# Mutating a minibinder against a DUF1697 protein

The target is a DUF1697-containing protein from Hyphomicrobiales.

Target sequence: MTVYIALLRAVNVSGTALPMTELKSICEGLGFTDVKTYIQSGNVLFRSDEAEAKVAEKLDETLGKKFGKKPGVMVRSTQELEAIVENAPFPKAKPNFLLVLFLPEKATKDALDKMVAPDGEEAVIAGREIYVHYPIGSGKSKLKLPALKPGTSRNFNTVRKLAEMARAMEG

Starting binder, the first template: SEREREELRNEFEDLMEAAKIAYIEEISDLEEEARRNGSGELARKKREAYREYERRKRELRRKYPQ

In silico complex, binder last:
Amino acid sequence: MTVYIALLRAVNVSGTALPMTELKSICEGLGFTDVKTYIQSGNVLFRSDEAEAKVAEKLDETLGKKFGKKPGVMVRSTQELEAIVENAPFPKAKPNFLLVLFLPEKATKDALDKMVAPDGEEAVIAGREIYVHYPIGSGKSKLKLPALKPGTSRNFNTVRKLAEMARAMEG
Amino acid sequence: SEREREELRNEFEDLMEAAKIAYIEEISDLEEEARRNGSGELARKKREAYREYERRKRELRRKYPQ
């Protein structure tokens, strides 16, 4: 069985309300086991024997039927999250000013070509992730980055906590 | 506890970012709809989306200790 972490796009922020107890029940109904959620931003950890793409599809389709629109689900393994933490390129950034953008597929080589960073933001592509450092914090940022739309972001403190929780599930 | 405060900070920051992205996506969807069906209500719908986004930010700031 593989430990997976699913990150949901844009839940609990507008017209898409999803209590974490309901997310847990949905995952259990899909046959996922040892289901755990972390905070209200749509982070769920679980075990499954299915391949990552199938896990993502099942969850996205079920949420899509529930809400009338598929939200988008990014799925990672314990090893992937640990590598994301280990290989972070901005060692001096405050963790809450460093966000990891999780993408559904590998970023294209041109993913940063149309980036407009008026506040000194910096970004590094790393596979299916883009690291973004926000010198003035993401809340005040006027960053334009088209890659933000298909993905979902978490601050580095959240990412480290998810990696820790996933490792604990590996035993 | 310090662990509980850390979780609240992480939750607040992630929800604020998610609200911003949801707002950006809503604006993009409205603009695409207007290209297909005409822009007669576009400005009104964008103002409504902005007011709702601002309301959500105030709600988050009130709910979470800064």
């Amino acid at each position: 069985m593989t430990v997976y972490i699913a990150l949901l796009r844009a839940v609990n922020v507008s017209g898409t309300a999803l209590p974490m107890t309901e997310l847990k029940s949905i995952c259990e109904g899909l046959g996922f086991t040892d289901v755990k959620t972390y905070i209200q931003s749509g982070n769920v950890l679980f075990r499954s024997d299915e391949a990552e793409a199938k896990v993502a599809e099942k969850l996205d389709e079920t949420l899509g039927k529930k809400f009338g629109k598929k939200p988008g689900v990014m799925v990672r393994s314990t090893q992937e999250l640990e590598a994301i933490v280990e290989n972070a390129p901005f060692p001096k950034a405050k963790p809450n000013f460093l966000l990891v953008l999780f993408l559904p597929e590998k970023a294209t080589k041109d993913a940063l070509d149309k980036m407009v960073a008026p506040d000194g933001e910096e970004a590094v592509i790393a596979g299916r992730e883009i690291y973004v450092h926000y010198p003035i914090g993401s809340g005040k940022s006027k960053l334009k980055l088209p890659a933000l739309k298909p993905g979902t972001s978490r601050n580095f403190n959240t990412v480290r906590k998810l990696a820790e929780m996933a490792r604990a599930m590996e035993g | 506890s310090e662990r509980e405060r850390e979780e609240l900070r992480n939750e607040f920051e992630d929800l604020m970012e998610a609200a911003k992205i949801a707002y950006i996506e809503e604006i993009s969807d409205l603009e695409e709809e207007a290209r297909r069906n005409g822009s007669g209500e576009l400005a009104r719908k964008k103002r409504e989306a902005y007011r709702e986004y601002e309301r959500r930010k105030r709600e988050l700031r009130r709910k979470y200790p800064q």

All structures and effects on binding described here are computed, not measured.

## 1. E13D/A18W

Binder E13 hydrogen-bonds to and packs against target N96, while binder A18 rests on target V13. Computed binding goes down sharply. D13 keeps only the hydrogen bond, W18 meets target A10, Q40 and S41, and binder E11 loses its bond to the Q40 backbone. The bulky indole may crowd this region, though its effect is not isolated.

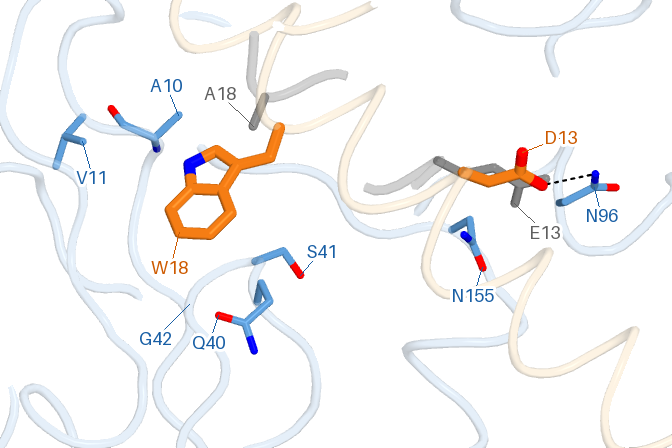
A18W and E13D near target A10, Q40, S41 and N96, with old side chains gray, new ones orange and target residues blue. These views use one predicted model apiece and draw its polar contacts as dashes; some don't hold up in repeat predictions, and the text doesn't count them.

## 2. E11V/A22H

Binder E11 lies against target I39 and Q40 and hydrogen-bonds to the Q40 backbone; binder A22 grazes target A10, V13 and S14. The pair is expected to hurt badly. H22 reaches target V13, but V11 retains only I39, and binder E7 and N10 lose target Y38. Valine's short, nonpolar side chain cannot supply the hydrogen bond, a plausible cause.

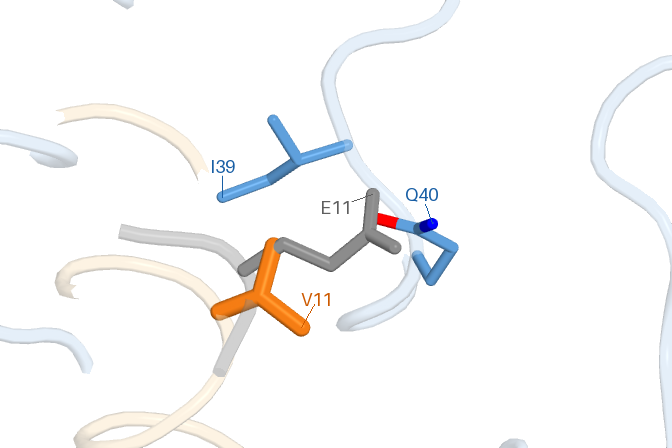
E11V beside target I39 and Q40.

## 3. R3E

Binder R3, early in the first helix, has no lasting target contact. The mutation is predicted to boost binding, and this variant becomes the template. E3 makes no lasting contact here either, so any benefit may come from longer-range electrostatics or from an acid stabilizing the helix's N-terminal end.

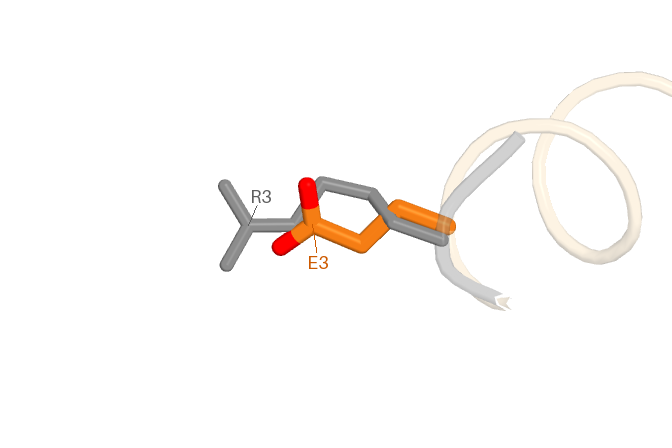
R3E, with no target residue near enough to draw.

## 4. E11Y/A19M/R56M

Binder E11 holds target I39 and Q40, and A19 brushes target V13. From the second helix, binder R56 hydrogen-bonds to the backbone of target N12 and V13. The modelled interaction gets weaker. Both methionines pack on V13 and Y11 lies against target Q40 and S41, but the backbone bonds from positions 11 and 56 disappear. The added packing probably fails to repay them.

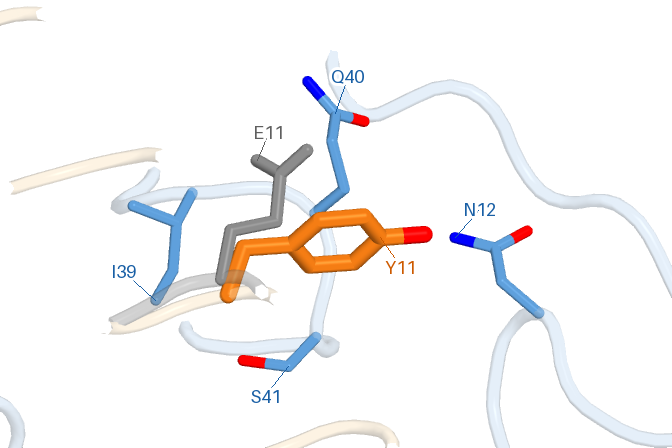
E11Y among target N12, I39, Q40 and S41.

## 5. A19M/K20A/E25N

Binder A19 skims target V13, K20 bonds to the backbone of target S138 and S141, and E25 forms a salt bridge with target R9 while touching K149. Together the mutations are predicted to diminish binding. M19 packs on V13, N25 keeps only K149, and A20 loses contact. Removing lysine's hydrogen bonds is a likely cost, although the salt bridge goes too.

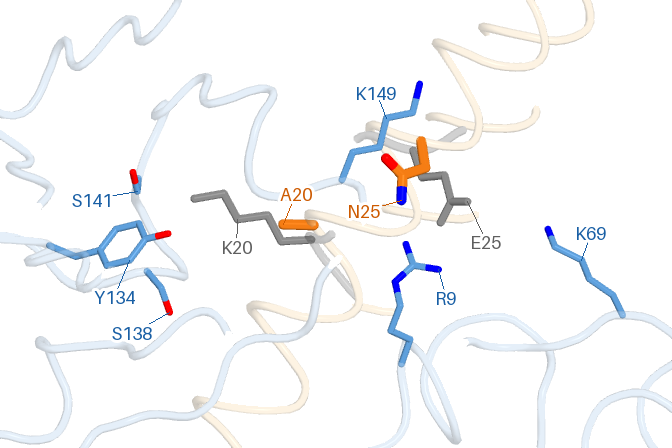
E25N and K20A near target R9, S138, S141 and K149.

## 6. L15F/I21L

Binder L15 sits against target Q40 and S41, and binder I21 against target L148. Computed binding is essentially unchanged, so the template stays. Both replacements preserve these contacts, F15 adding target N12 and L21 adding T152. These sites seem to tolerate other hydrophobic shapes.

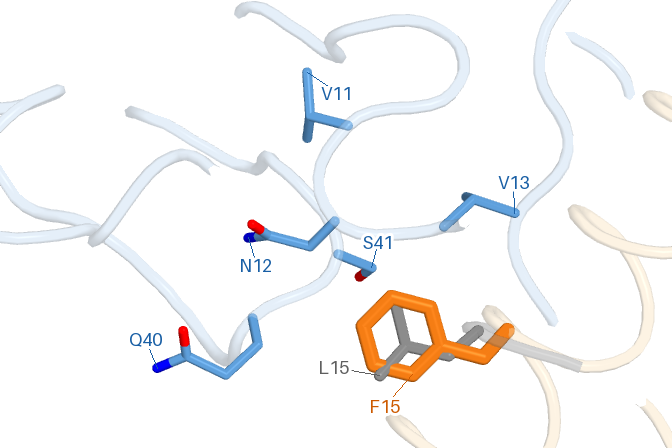
L15F near target N12, Q40 and S41.

## 7. A19Y/E25Q

Binder A19 hardly reaches target V13, while binder E25 pairs with target R9 and leans on K149. The variant is expected neither to help nor to hurt. Y19 packs on V13, and Q25 keeps K149 without the salt bridge. That bridge may be dispensable, unless the tyrosine offsets its loss.

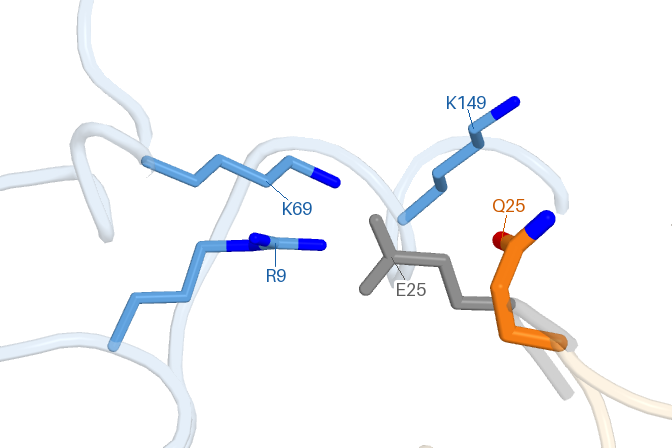
E25Q near target R9, K69 and K149.

## 8. A22Q

Binder A22 makes only glancing contact with target V13. The modelled interaction holds about level. Q22 gains a hydrogen bond to target S14, while binder L15 loses target Q40. A new bond may gain little when it replaces bonds to water.

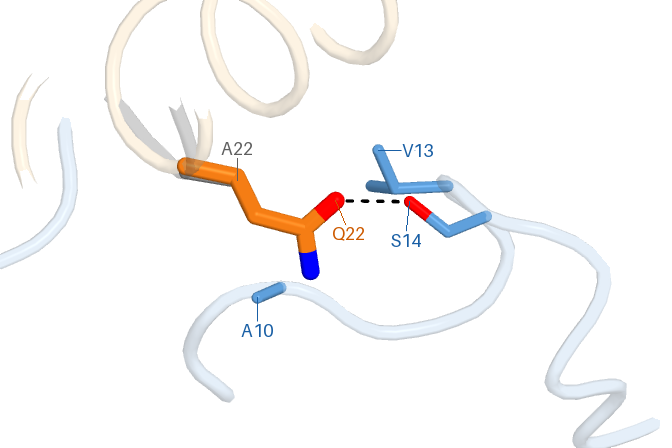
A22Q near target A10, V13 and S14.

## 9. E11Q/E17D/D29Y

Binder E11 grips target I39 and Q40, E17 packs on target L99 and bonds to S138, and D29 forms a salt bridge with target K149. Computed binding goes down steeply. The binder shifts, with Q11 keeping only I39, D17 only S138, and Y29 no stable contact. Losing two acidic side chains and their polar bonds could explain this, but the individual effects are unresolved.

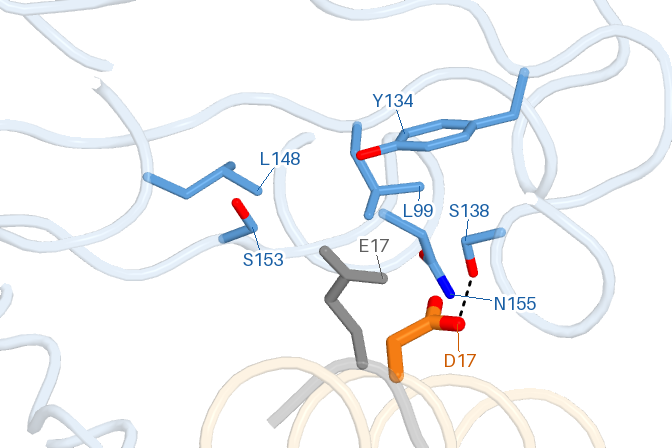
E17D near target L99, Y134 and S138.

## 10. E11R/E13H/D14Y

Binder E11 contacts target I39 and Q40, and E13 bonds to target N96. Binder D14 packs against target R154 and T158 and hydrogen-bonds to N155 and T158. The modelled interaction gets much weaker. The binder docks differently: R11 holds Q40, H13 moves to target L99, S138 and S153, and Y14 lies on S41 and R154 without hydrogen bonds. An aromatic ring probably cannot replace aspartate's compact network, though all three mutations may contribute.

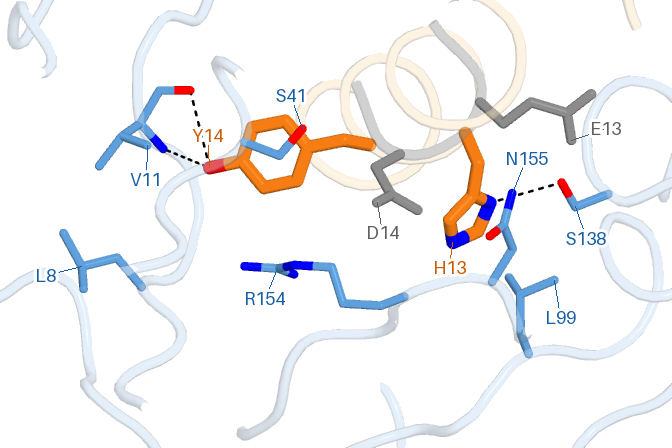
D14Y and E13H near target S41, L99, S138, R154 and N155.

## 11. E7I

Binder E7 lies along target Y38 and I39. No real change in binding is predicted. I7 scarcely reaches either residue, suggesting that glutamate's contact here is worth little.

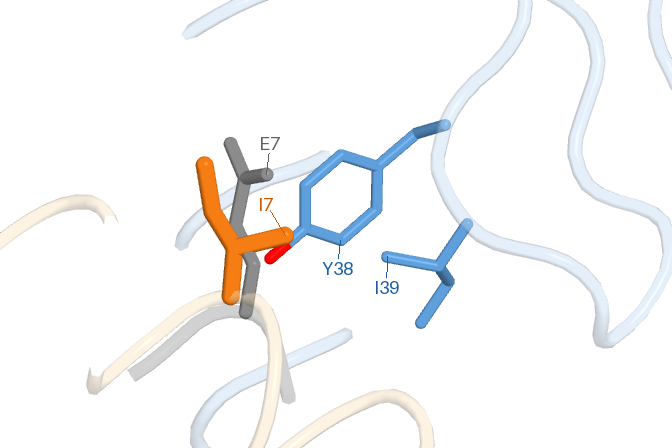
E7I beside target Y38 and I39.

## 12. E17D/I24R

Binder E17 touches target L99 and bonds to S138, whereas binder I24 has no persistent target contact. The pair is predicted to boost binding greatly and becomes the template. D17 keeps both contacts, and R24 packs on target K142 and hydrogen-bonds to its backbone. Binder D14 and K20 also gain bonds, to target S41 and the G139 backbone respectively. Arginine's reach plausibly adds an anchor while the shorter acid lets neighbors settle, but neither mutation is tested alone.

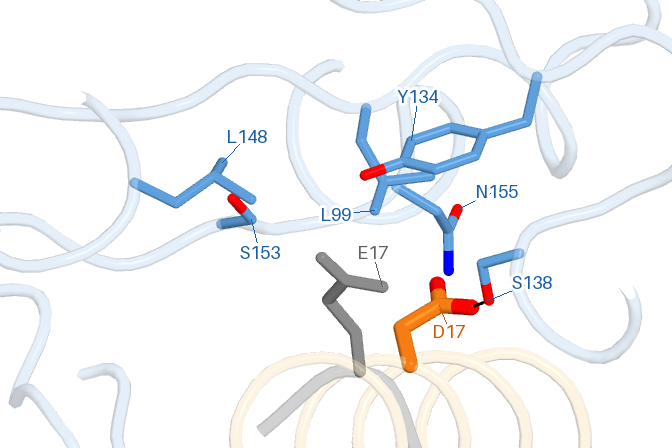
E17D near target L99, S138 and S153.

## 13. S1G/E7Y/E25I

Binder S1 is free of the target, E7 lies on target Y38 and I39, and E25 contacts target R9 and K149. Computed binding goes up, and all three mutations enter the template. G1 remains free, and Y7 covers the same residues as E7. I25 gives up the R9 salt bridge and packs on target L148 and K149. Better nonpolar packing at position 7, 25 or both is the likely reason.

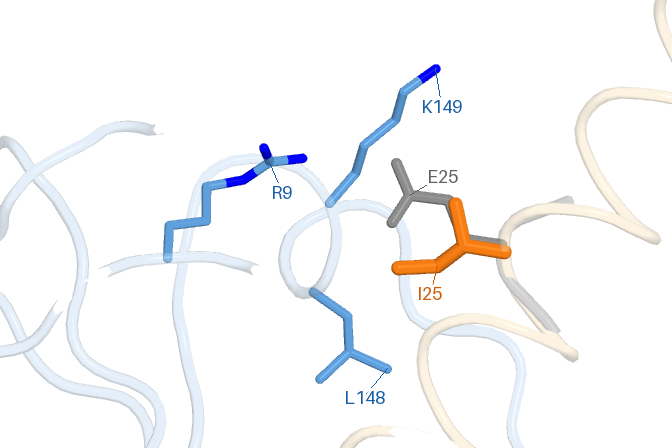
E25I near target R9, L148 and K149.

## 14. E11Y

Binder E11 still packs on target I39 and Q40 and bonds to the Q40 backbone. This single mutation is expected to hurt considerably. Y11 keeps only I39, and binder N10 and D14 lose hydrogen bonds to target Y38 and S41, respectively. The ring apparently disturbs its neighbors as well as forfeiting glutamate's bond.

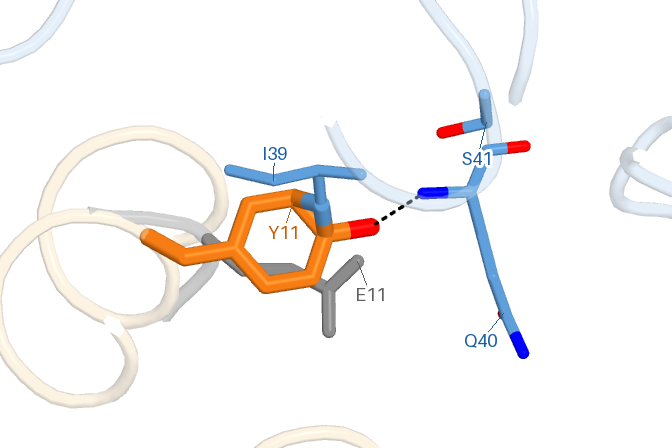
E11Y near target I39, Q40 and S41.

## 15. E11R

The mutation reverses the charge of binder E11, which lies against target I39 and Q40. The modelled interaction gets far weaker. R11 packs on both but lacks the backbone bond, and binder D14 loses packing on target S41 and R154. Length alone is evidently insufficient; the site seems to need glutamate's charge and geometry.

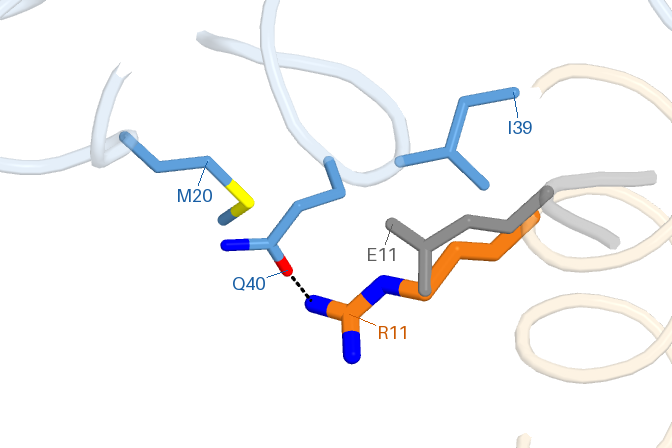
E11R near target M20, I39 and Q40.

## 16. E31Y

Binder E31 only brushes target K144. Computed binding stays about where it was. Y31 finds no stable partner, so this position probably lies outside the working interface.

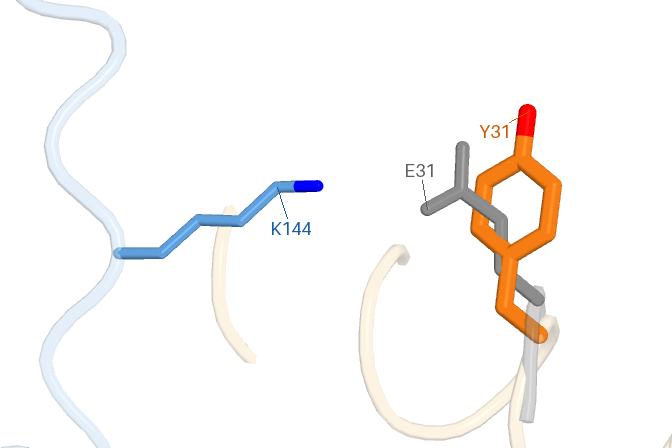
E31Y near target K144.

## 17. Y7I/E11S/I25D

Binder Y7 covers target Y38 and I39, E11 holds target I39 and Q40, and I25 packs on target L148 and K149. The combination is predicted to diminish binding severely. I7 barely reaches its partners, D25 loses L148, and S11 keeps the Q40 backbone bond without packing on Q40. Thinner packing at all three sites probably outweighs the retained bond.

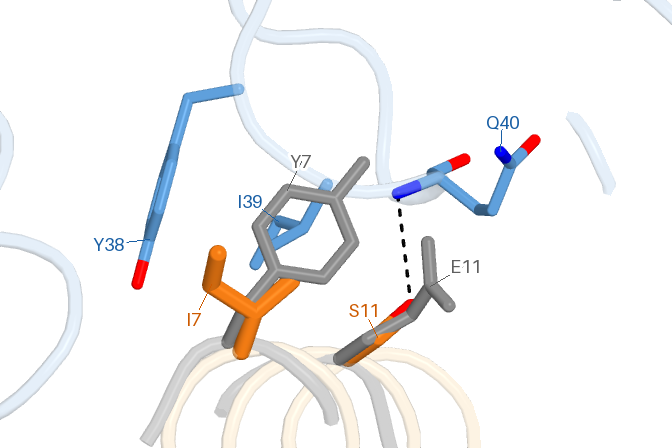
E11S and Y7I near target Y38, I39 and Q40.

## 18. Y7E/D17Q

Binder Y7 rests on target Y38 and I39, while binder D17 touches target L99 and bonds to S138. These mutations are expected to hurt. E7 keeps both partners, and Q17 keeps L99 but loses S138. The missing hydrogen bond, the loss of the aromatic ring or both could be responsible.

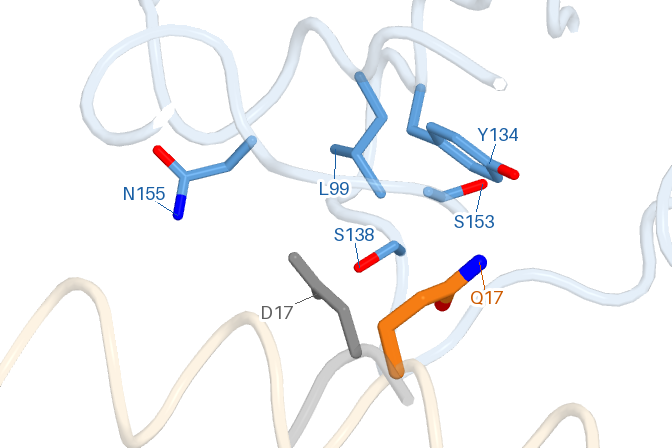
D17Q near target L99, Y134 and S138.

## 19. E13A

Binder E13 packs on and hydrogen-bonds to target N96. Predicted binding hardly moves, and the template is retained. A13 merely grazes target N155, so the N96 contact appears to contribute little.

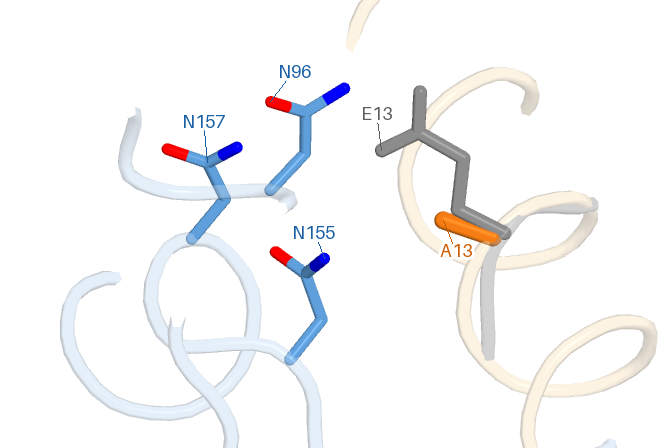
E13A near target N96, N155 and N157.

## What the target wants from a binder

The best design is variant 13, which carries S1G/R3E/E7Y/E17D/I24R/E25I and is predicted to bind far more strongly than the starting binder.

Final sequence: GEEEREYLRNEFEDLMDAAKIAYRIEISDLEEEARRNGSGELARKKREAYREYERRKRELRRKYPQ

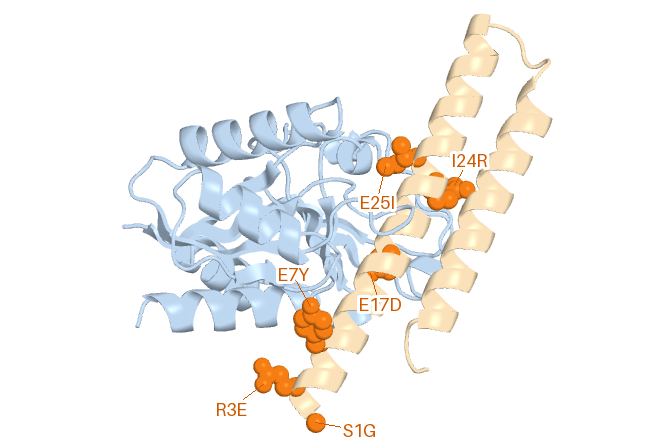
The final complex, with the target pale blue, the binder pale orange and side chains that differ from the start as orange spheres.

The predictions favor a first helix centered on two acids. Binder E11 has the clearest support: no replacement reproduces both its packing on target I39 and Q40 and its backbone bond, and every variant lacking it is predicted to bind more weakly. Binder D14, replaced only in combination, bonds to target S41, N155 and T158.

Further along, the models favor an acid at binder position 17 for target S138, and long basic residues at 20 and 24 for the backbone of target G139, S141 and K142. Nonpolar side chains suit positions 15, 21 and 25, the last two meeting target L148, and tyrosine fits at 7 against target Y38 and I39. Much of this rests on combined mutations.

At the edges, binder E3 and D29 pair with target K161 and K149 in the final model, and binder R56 bonds to the backbone of target N12 and V13. Positions 13, 22 and 31 tolerate the single mutations tried. The predictions argue against replacing E11 and, less directly, against large rings at 14 or 18 and giving up backbone hydrogen bonds for extra bulk.